Side-chain requirements of an antibody Fv directed at Ig domain containing protein 7

The target was Ig domain containing protein 7 from Psoroptidia, or possibly one domain of it: MIPVAEIVGGPNVFVRLGEPINLTCLITSSPEPPSFVFWYHNHRMINYDYQNSDQGQIHLQKSLDRSDTIFSRLMITKAKLDHSGNYTCSPSNAESTHTYVHVLQGQ

The starting binder was an antibody Fv: VH: EVQLVESGGSVVQPGRALRLSCAASGITFSRYTMYWVRQAPGKGLEWLGYITSSSGRTYYADSVKGRFTISRDNSKNTLYLQMNSLRIEDTAVYYCAKGLGDLGHGSPAMDVWGQGTTVTVSS VL: QSVLTQPRSVSGSPGQSVTISCTGTSSDVGALGYVSWYQQHPGKAPKFMIYDARKRASGVPDRFSGSKSGNTASLIISGLQAEDEADYYCSSPLSPKSWVFGGGTQLTVL

Predicted starting complex, target first:
Amino acid sequence: MIPVAEIVGGPNVFVRLGEPINLTCLITSSPEPPSFVFWYHNHRMINYDYQNSDQGQIHLQKSLDRSDTIFSRLMITKAKLDHSGNYTCSPSNAESTHTYVHVLQGQ
Amino acid sequence: EVQLVESGGSVVQPGRALRLSCAASGITFSRYTMYWVRQAPGKGLEWLGYITSSSGRTYYADSVKGRFTISRDNSKNTLYLQMNSLRIEDTAVYYCAKGLGDLGHGSPAMDVWGQGTTVTVSS
Amino acid sequence: QSVLTQPRSVSGSPGQSVTISCTGTSSDVGALGYVSWYQQHPGKAPKFMIYDARKRASGVPDRFSGSKSGNTASLIISGLQAEDEADYYCSSPLSPKSWVFGGGTQLTVL
């Protein structure tokens, strides 16, 4: 089996300014979790410190419904305009996948 | 207590092959990413590659890709480095190292290191 | 690849603080959030000191700390002691499939 990564709701994700950004990278055909899942924003590797949770978080977890499915979730608490751009999910056991996030200035 | 012990280093001629072993104890070996790192005499540390936990996927530095093969035998708690077509520049101390944290909870750091085994390639 | 740049050497006197820098190019190492630091005494294996830029490994004295700002990670050693004389390496993933070490910094305690 060859694991496959896909970001849910791609290829374009729209979020209002000040609202949360929640990106889910679904890794299927992966009965064991990948050793690493890295996220990139505009080709820069990102890591959110778990102790500084008001900026954002990255979590890896098994699917409750599918034994061969793993999620990596990137969560940003409040969207800013500079959060717009390309987000790439790069697991150690699958080809990378990406989406574009568009932060919309509210009315 | 977690321990890693490398063995198999020797003096060999260019073009020959050599297999290094890294015996692990004090952990559930199959749950951890394992790394190979070398250090040429008087030089810095060079990452060579790693092997994932139970799935056994391997990744290599460009300097050794195609010549070196990393494998593991989880039933023997042993990591291997098969080195083919050895060159004089492969002369180094070879370390194995354990990845920090188990499946899904790891950090990309090398928390336990072996003592190293010395490979000398000379004619 | 010289993706991570460290000074060749630094020095300090006992009791002082020293800082060892690790500067990345802006691309694959990002903001150095996954930088780890290793201490190596002559003839010995590397010792795990710091991970995820700031987190101290178990058993490492609290006079060792890590920080980062922009594309530079720093290892800070306060209350410098003679046994701190060693080589220090930073390391970072470039991707889930590739890692790099800095060139190493020789710390001398004078």

Target residues appear without a prefix, and the binder's heavy and light chains are marked H: and L:, each numbered sequentially. The site centred on an aromatic patch, F36, F38 and Y40, flanked by segments around P33–S35, R44–D49 and S90–N93. All structures and binding effects were computed and, however plausible, remain predictions. Each step was compared with the parent, the best design up to that point.

The first step was H:L103E/L:Y34L. H:L103 had rested against P33, and L:Y34 against F38, M45 and N47. Predicted binding suffered greatly. The glutamate found no steady partner, the leucine reached only F38, and the pose shifted, costing L:G33 its backbone hydrogen bond to N47. Either the added charge or the lost ring could have been responsible.

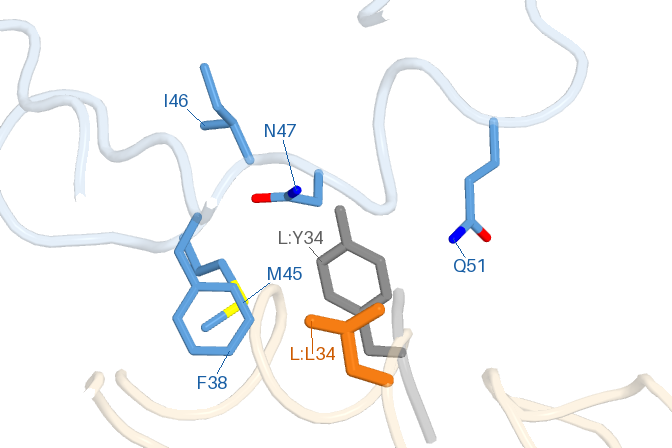
L:Y34L near F38, M45, I46 and N47, with the old side chain gray, the new one orange and target residues blue. Dashes in these pictures mark polar contacts in a single prediction; the discussion ignores those that don't recur across predictions.

In H:Y59S/L:R54E/L:P93A, the original residues had provided, respectively, a hydrogen bond to the S92 backbone, a salt bridge with D49 and contact with F38. The combination likely disfavored complex formation severely. The alanine still met F38, but the serine and glutamate lost hold of the target as the binder moved. Serine was probably too short, and glutamate may have been repelled by D49, although the effects could not be separated.

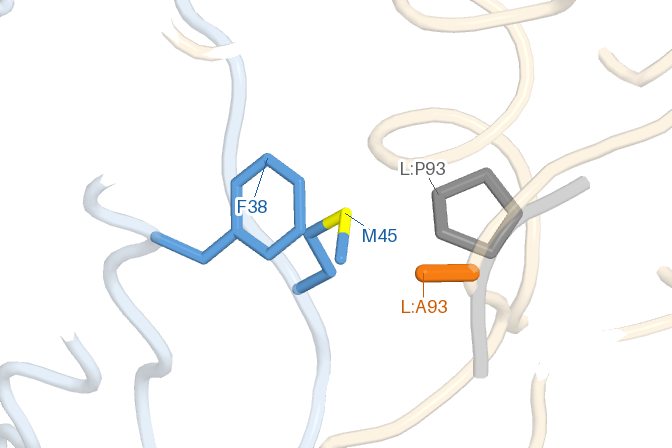
L:P93A with F38 and M45.

L:K97R replaced a CDR-L3 lysine that had only grazed S92 and E95. The predicted verdict was better binding, and the variant became the parent. The arginine lay against S92 and hydrogen-bonded to its backbone. Since the charge was unchanged, the gain probably came from the broader guanidinium group and its additional hydrogen-bond donors.

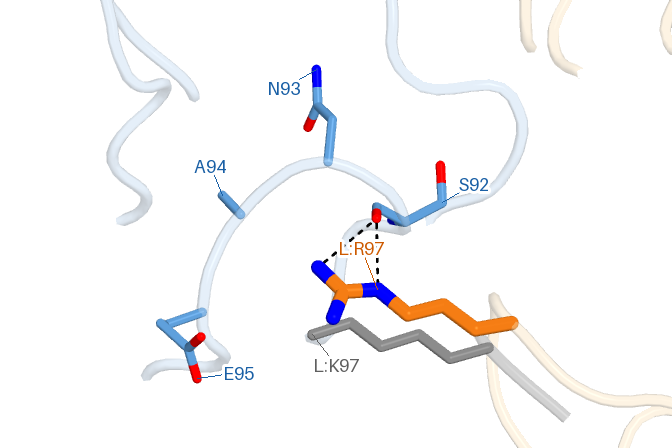
L:K97R with S92, N93, A94 and E95.

H:G106Q/L:G30S/L:A53V altered three small residues, of which only L:G30 had even brushed the target, at R44. With these substitutions predicted affinity rose, and all were carried forward. H:Q106 hydrogen-bonded to the backbone of P34, S35 and V37 and contacted F36 and L60, while L:S30 met Y40 and L:V53 met Y50. L:Y34 also gained a bond to the I46 backbone, and L:K55 a salt bridge with D49. A glutamine amide suits exposed backbone, but no single substitution could be credited.

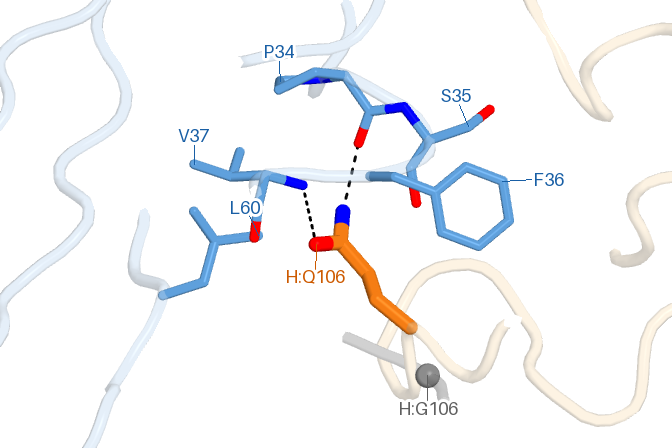
H:G106Q with P34, S35, F36, V37 and L60.

Next came H:S107I/L:S30T, where the serines had skimmed F36 and rested on Y40, respectively. This binder was predicted to bind about as strongly as the parent, which was retained. The isoleucine remained peripheral, the threonine left Y40, and H:Q106 lost its backbone bonds, while H:P108 settled against F36 and F38. Either these changes offset one another or the lost contacts mattered little.

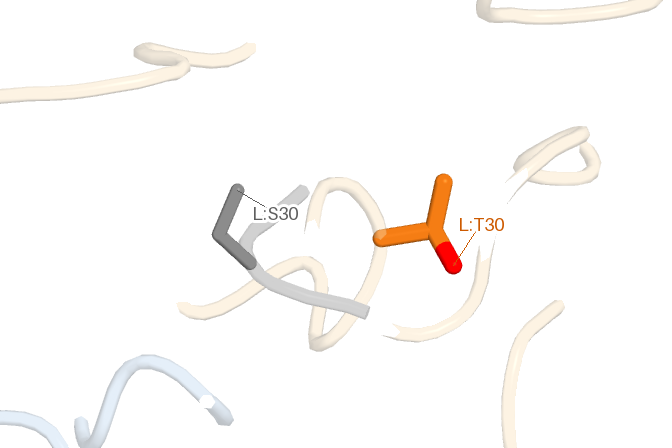
L:S30T, with the parent overlaid on the variant's pose and no target residue near enough to draw.

H:P108W/L:P96E replaced two prolines, the first in light contact with F36 and F38, the second nestled against F38, S90, P91 and S92. Modelled binding suffered badly, and the pair was discarded. The tryptophan engaged both phenylalanines and the glutamate bonded to Y40, but position L:96 lost P91 and S92. The new contacts perhaps could not repay the loss of proline rigidity or the cost of a charge beside F38.

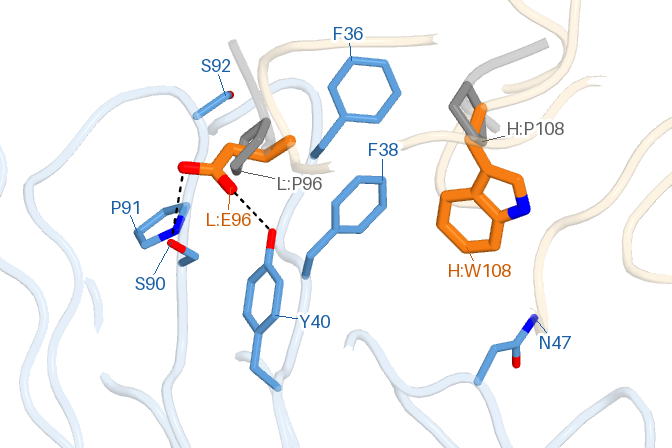
L:P96E and H:P108W with F36, F38, Y40 and S90–S92.

L:S95T changed a serine at the fringe of F38 and Y40. It likely left complex formation unaffected and was not kept. Threonine made the same marginal contacts, suggesting that its extra methyl group found nothing useful to fill.

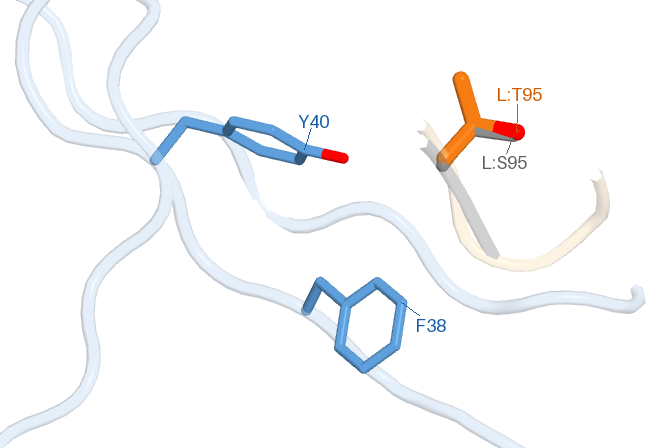
L:S95T with F38 and Y40.

L:S95G removed the same peripheral side chain altogether. The prediction was no appreciable difference, so the parent stood. Glycine stayed just within reach of F38, Y40 and M45, which implied that the serine hydroxyl was dispensable.

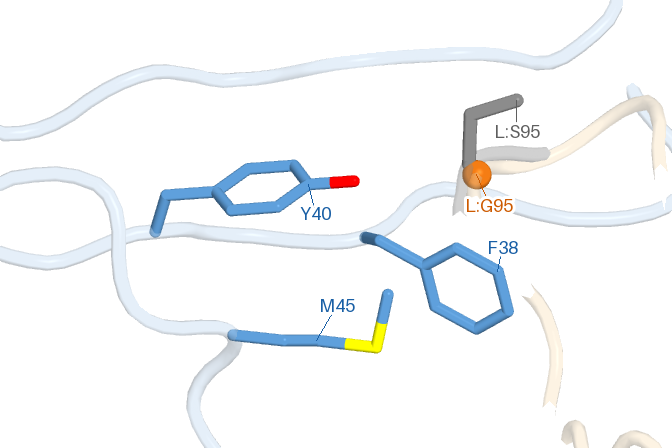
L:S95G with F38, Y40 and M45.

L:S95A put a methyl group at that position beside F38 and Y40. Affinity was expected to fall steeply. The alanine leaned on Y40, but the pose shifted and H:Y59 lost its bond to the S92 backbone. With both threonine and glycine tolerated, neither size nor hydroxyl loss explained this result.

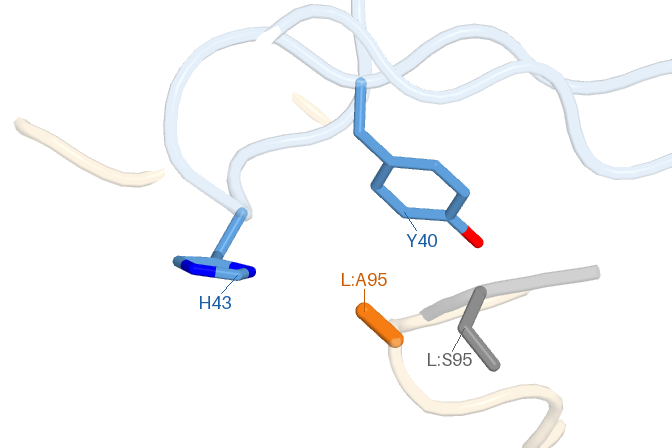
L:S95A with Y40 and H43, the parent overlaid on the variant's pose.

H:S54Y/H:Q106G/L:R97D changed a serine bordering E32, the glutamine bonded along P34, S35 and V37, and the arginine bonded to S92. This binder was predicted to bind far more weakly than the parent. It could not be placed reliably on the target, so no new contacts could be read. Removing two hydrogen-bond-donating side chains was a plausible cause, though the tyrosine might also have contributed.

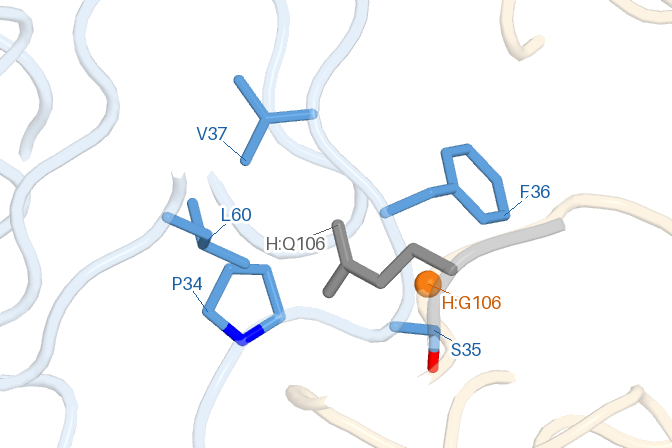
H:Q106G with P34, S35, F36, V37 and L60.

H:Y59R replaced only the CDR-H2 tyrosine bonded to the S92 backbone. Computed binding suffered sharply. The arginine formed a salt bridge with E95 instead, and the binder shifted. Together with the earlier serine variant, this suggested that tyrosine's rigid reach to S92 helped to set the pose, a role that an exposed ion pair could not fill.

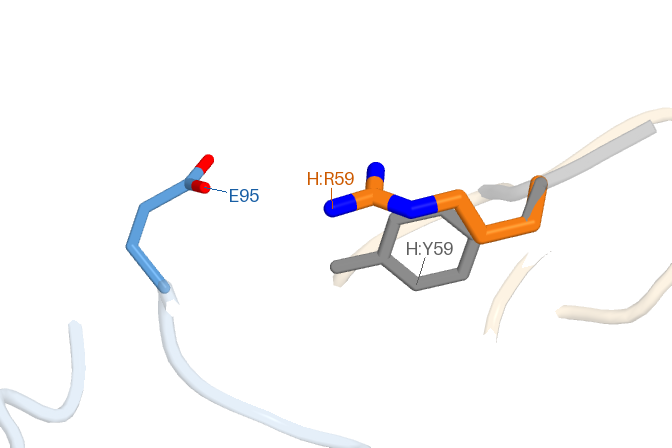
H:Y59R with E95, the parent overlaid on the variant's pose.

In H:Y50E/H:S54D/L:W99T, the tyrosine had covered F36, the serine had bordered E32, and the tryptophan had spanned F36 and F38. The set likely disfavored complex formation strongly. In a shifted pose, the glutamate scarcely reached F36, the threonine made no lasting contact, and the aspartate lay against the like-charged E32. Loss of aromatic cover and charge repulsion were both credible causes.

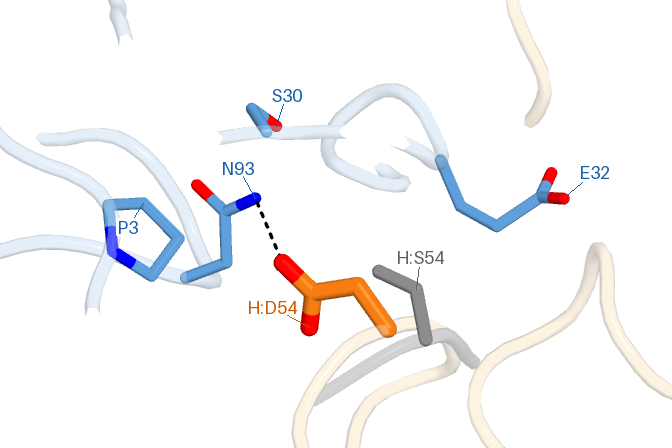
H:S54D with P3, S30, E32 and N93, the parent overlaid on the variant's pose.

L:P93I exchanged a CDR-L3 proline that sat against F38 and M45. The predicted verdict was much worse binding. Isoleucine kept F38 but lost M45, and L:G33 lost its bond to N47. As alanine had also retained only F38, proline's shape and backbone constraint seemed to matter more than hydrophobicity alone.

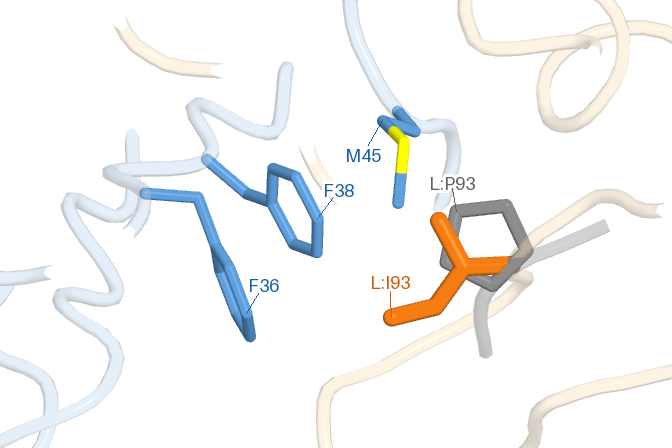
L:P93I with F36, F38 and M45.

H:S54R lengthened the residue at the edge of E32. Predicted affinity held roughly steady, and the serine was kept. Arginine contacted E32 without forming a salt bridge, so the opposite charge apparently brought little. H:Q106 again lost backbone bonds with no evident net penalty.

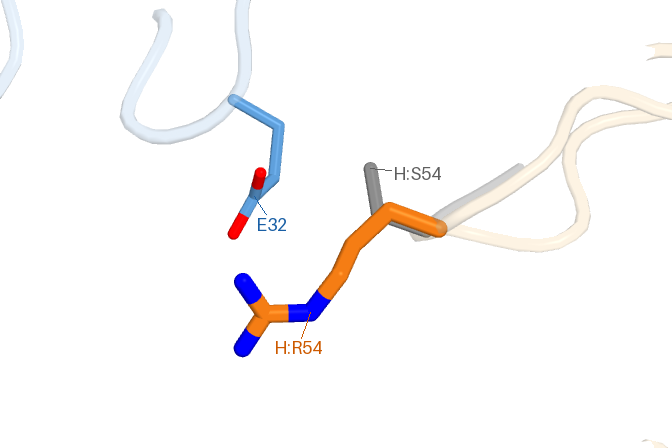
H:S54R with E32.

L:V29A/L:Y34A/L:K55Y involved a valine against H43, a lysine paired with D49, and the tyrosine that touched F38, M45 and N47 and bonded to the I46 backbone. This binder was predicted to bind more weakly than the parent. The pose changed, leaving L:A29 unengaged, L:A34 against Y48 and L:Y55 just grazing Y50. Losing L:Y34 had now twice accompanied a shifted pose, which suggested an anchoring role, though it was never changed alone.

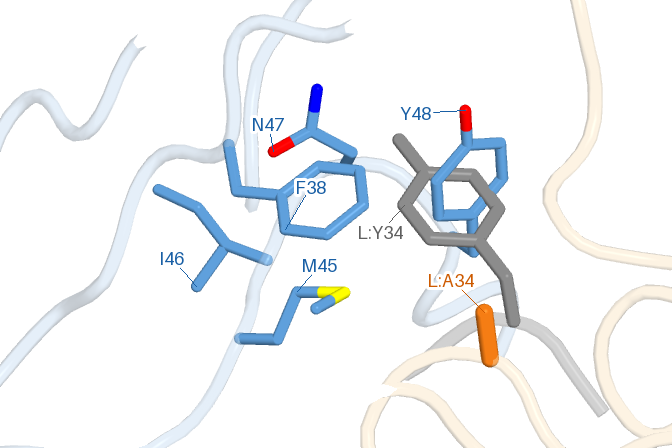
L:Y34A with F38, M45, I46, N47 and Y48.

H:P108M altered only the CDR-H3 proline that lightly touched F36 and F38. Predicted binding suffered heavily. Like tryptophan before it, methionine made fuller contact with both rings, while H:Q106 lost its bonds to P34 and S35. Those bonds had been lost harmlessly in other steps, so a likelier explanation was that the loop needed proline's compactness or rigidity.

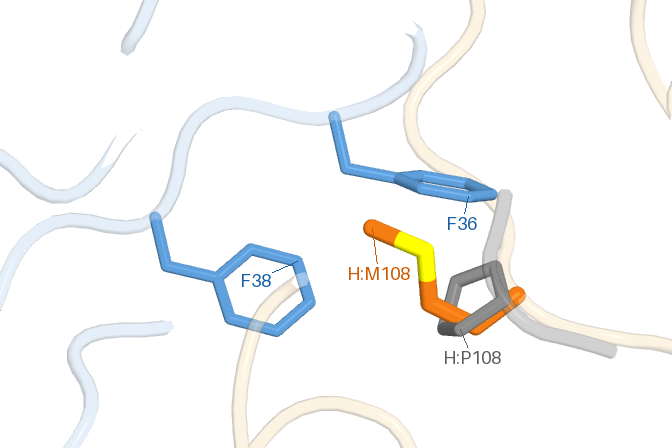
H:P108M with F36 and F38.

H:G104Y/L:G33A replaced two glycines, the first without steady target contact and the second bonded through its backbone to N47. The pair likely favored complex formation, and it gave the new parent. H:Y104 spread across P33, L60, Q61, K62 and I70, while L:A33 kept the N47 bond and added contact with M45. H:P108 closed on F36 and F38, and H:Q106 gave up its backbone bonds. Both new side chains probably buried additional nonpolar surface, although their shares were not resolved.

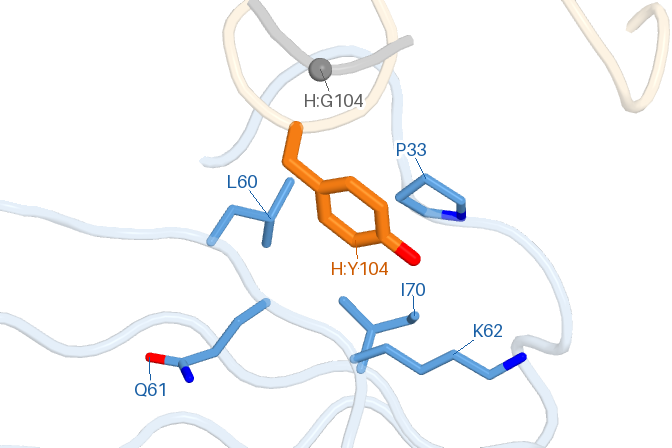
H:G104Y with P33, L60, Q61, K62 and I70.

L:S27T changed a CDR-L1 serine in glancing contact with H43. The prediction was essentially no difference, and the parent was retained. Threonine touched H43 just as lightly, probably lying too far out to matter, and L:W99 lost its contact with F38.

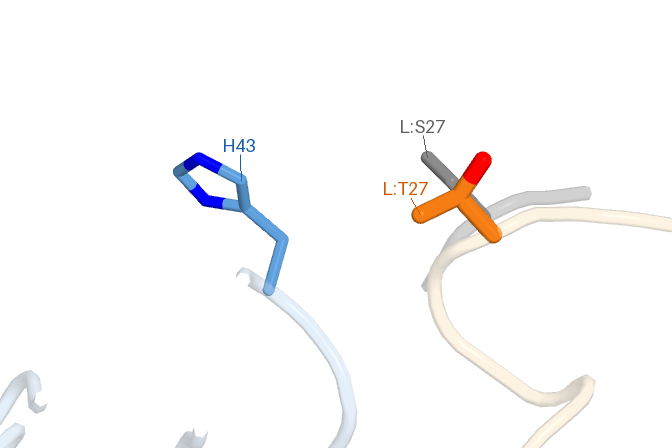
L:S27T with H43.

The best design overall carried H:G104Y/H:Q106 in its heavy chain, the glutamine coming from H:G106Q, and L:G30S/L:G33A/L:A53V/L:K97R in its light chain. It had a confidently modelled interface and was predicted to bind far better than the starting Fv: VH: EVQLVESGGSVVQPGRALRLSCAASGITFSRYTMYWVRQAPGKGLEWLGYITSSSGRTYYADSVKGRFTISRDNSKNTLYLQMNSLRIEDTAVYYCAKGLGDLYHQSPAMDVWGQGTTVTVSS VL: QSVLTQPRSVSGSPGQSVTISCTGTSSDVSALAYVSWYQQHPGKAPKFMIYDVRKRASGVPDRFSGSKSGNTASLIISGLQAEDEADYYCSSPLSPRSWVFGGGTQLTVL

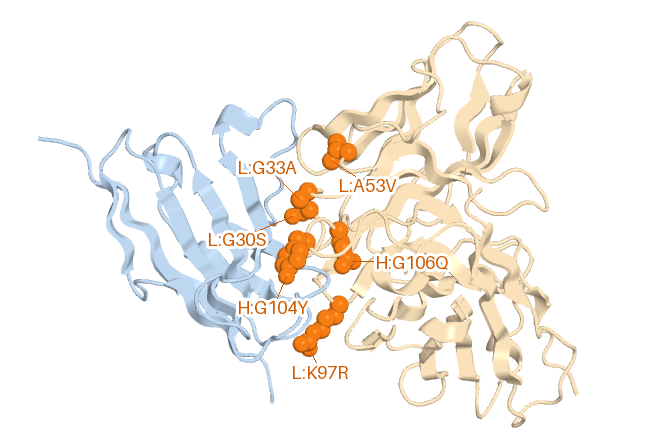
The final complex, with the target pale blue, the binder pale orange and side chains differing from the start shown as orange spheres.

The predictions favored a binder that covered F36 and F38 with rings: aromatics at H:50, L:34 and L:99, and prolines at H:108, L:93 and L:96. Around this core they favored hydrogen bonds to the target backbone, from H:Y59 and L:R97 to S92, from L:Y34 to I46, and from the L:33 backbone to N47. Single substitutions supported H:Y59, H:P108, L:P93 and L:R97 most directly. The other preferences rested on combined changes, including tyrosine at H:104 for the patch around P33, L60 and I70, alanine at L:33 beside M45, and glutamine at H:106 against S35 and F36.

The predictions disfavored replacing the core prolines, even with residues that made new contacts, and trading the H:Y59 hydrogen bond for a salt bridge. Every variant that introduced an acidic residue was predicted to bind far worse, though each carried other changes too. The peripheral positions H:54, H:107, L:27 and L:95 offered no predicted gain, and alanine at L:95 was an unexplained liability.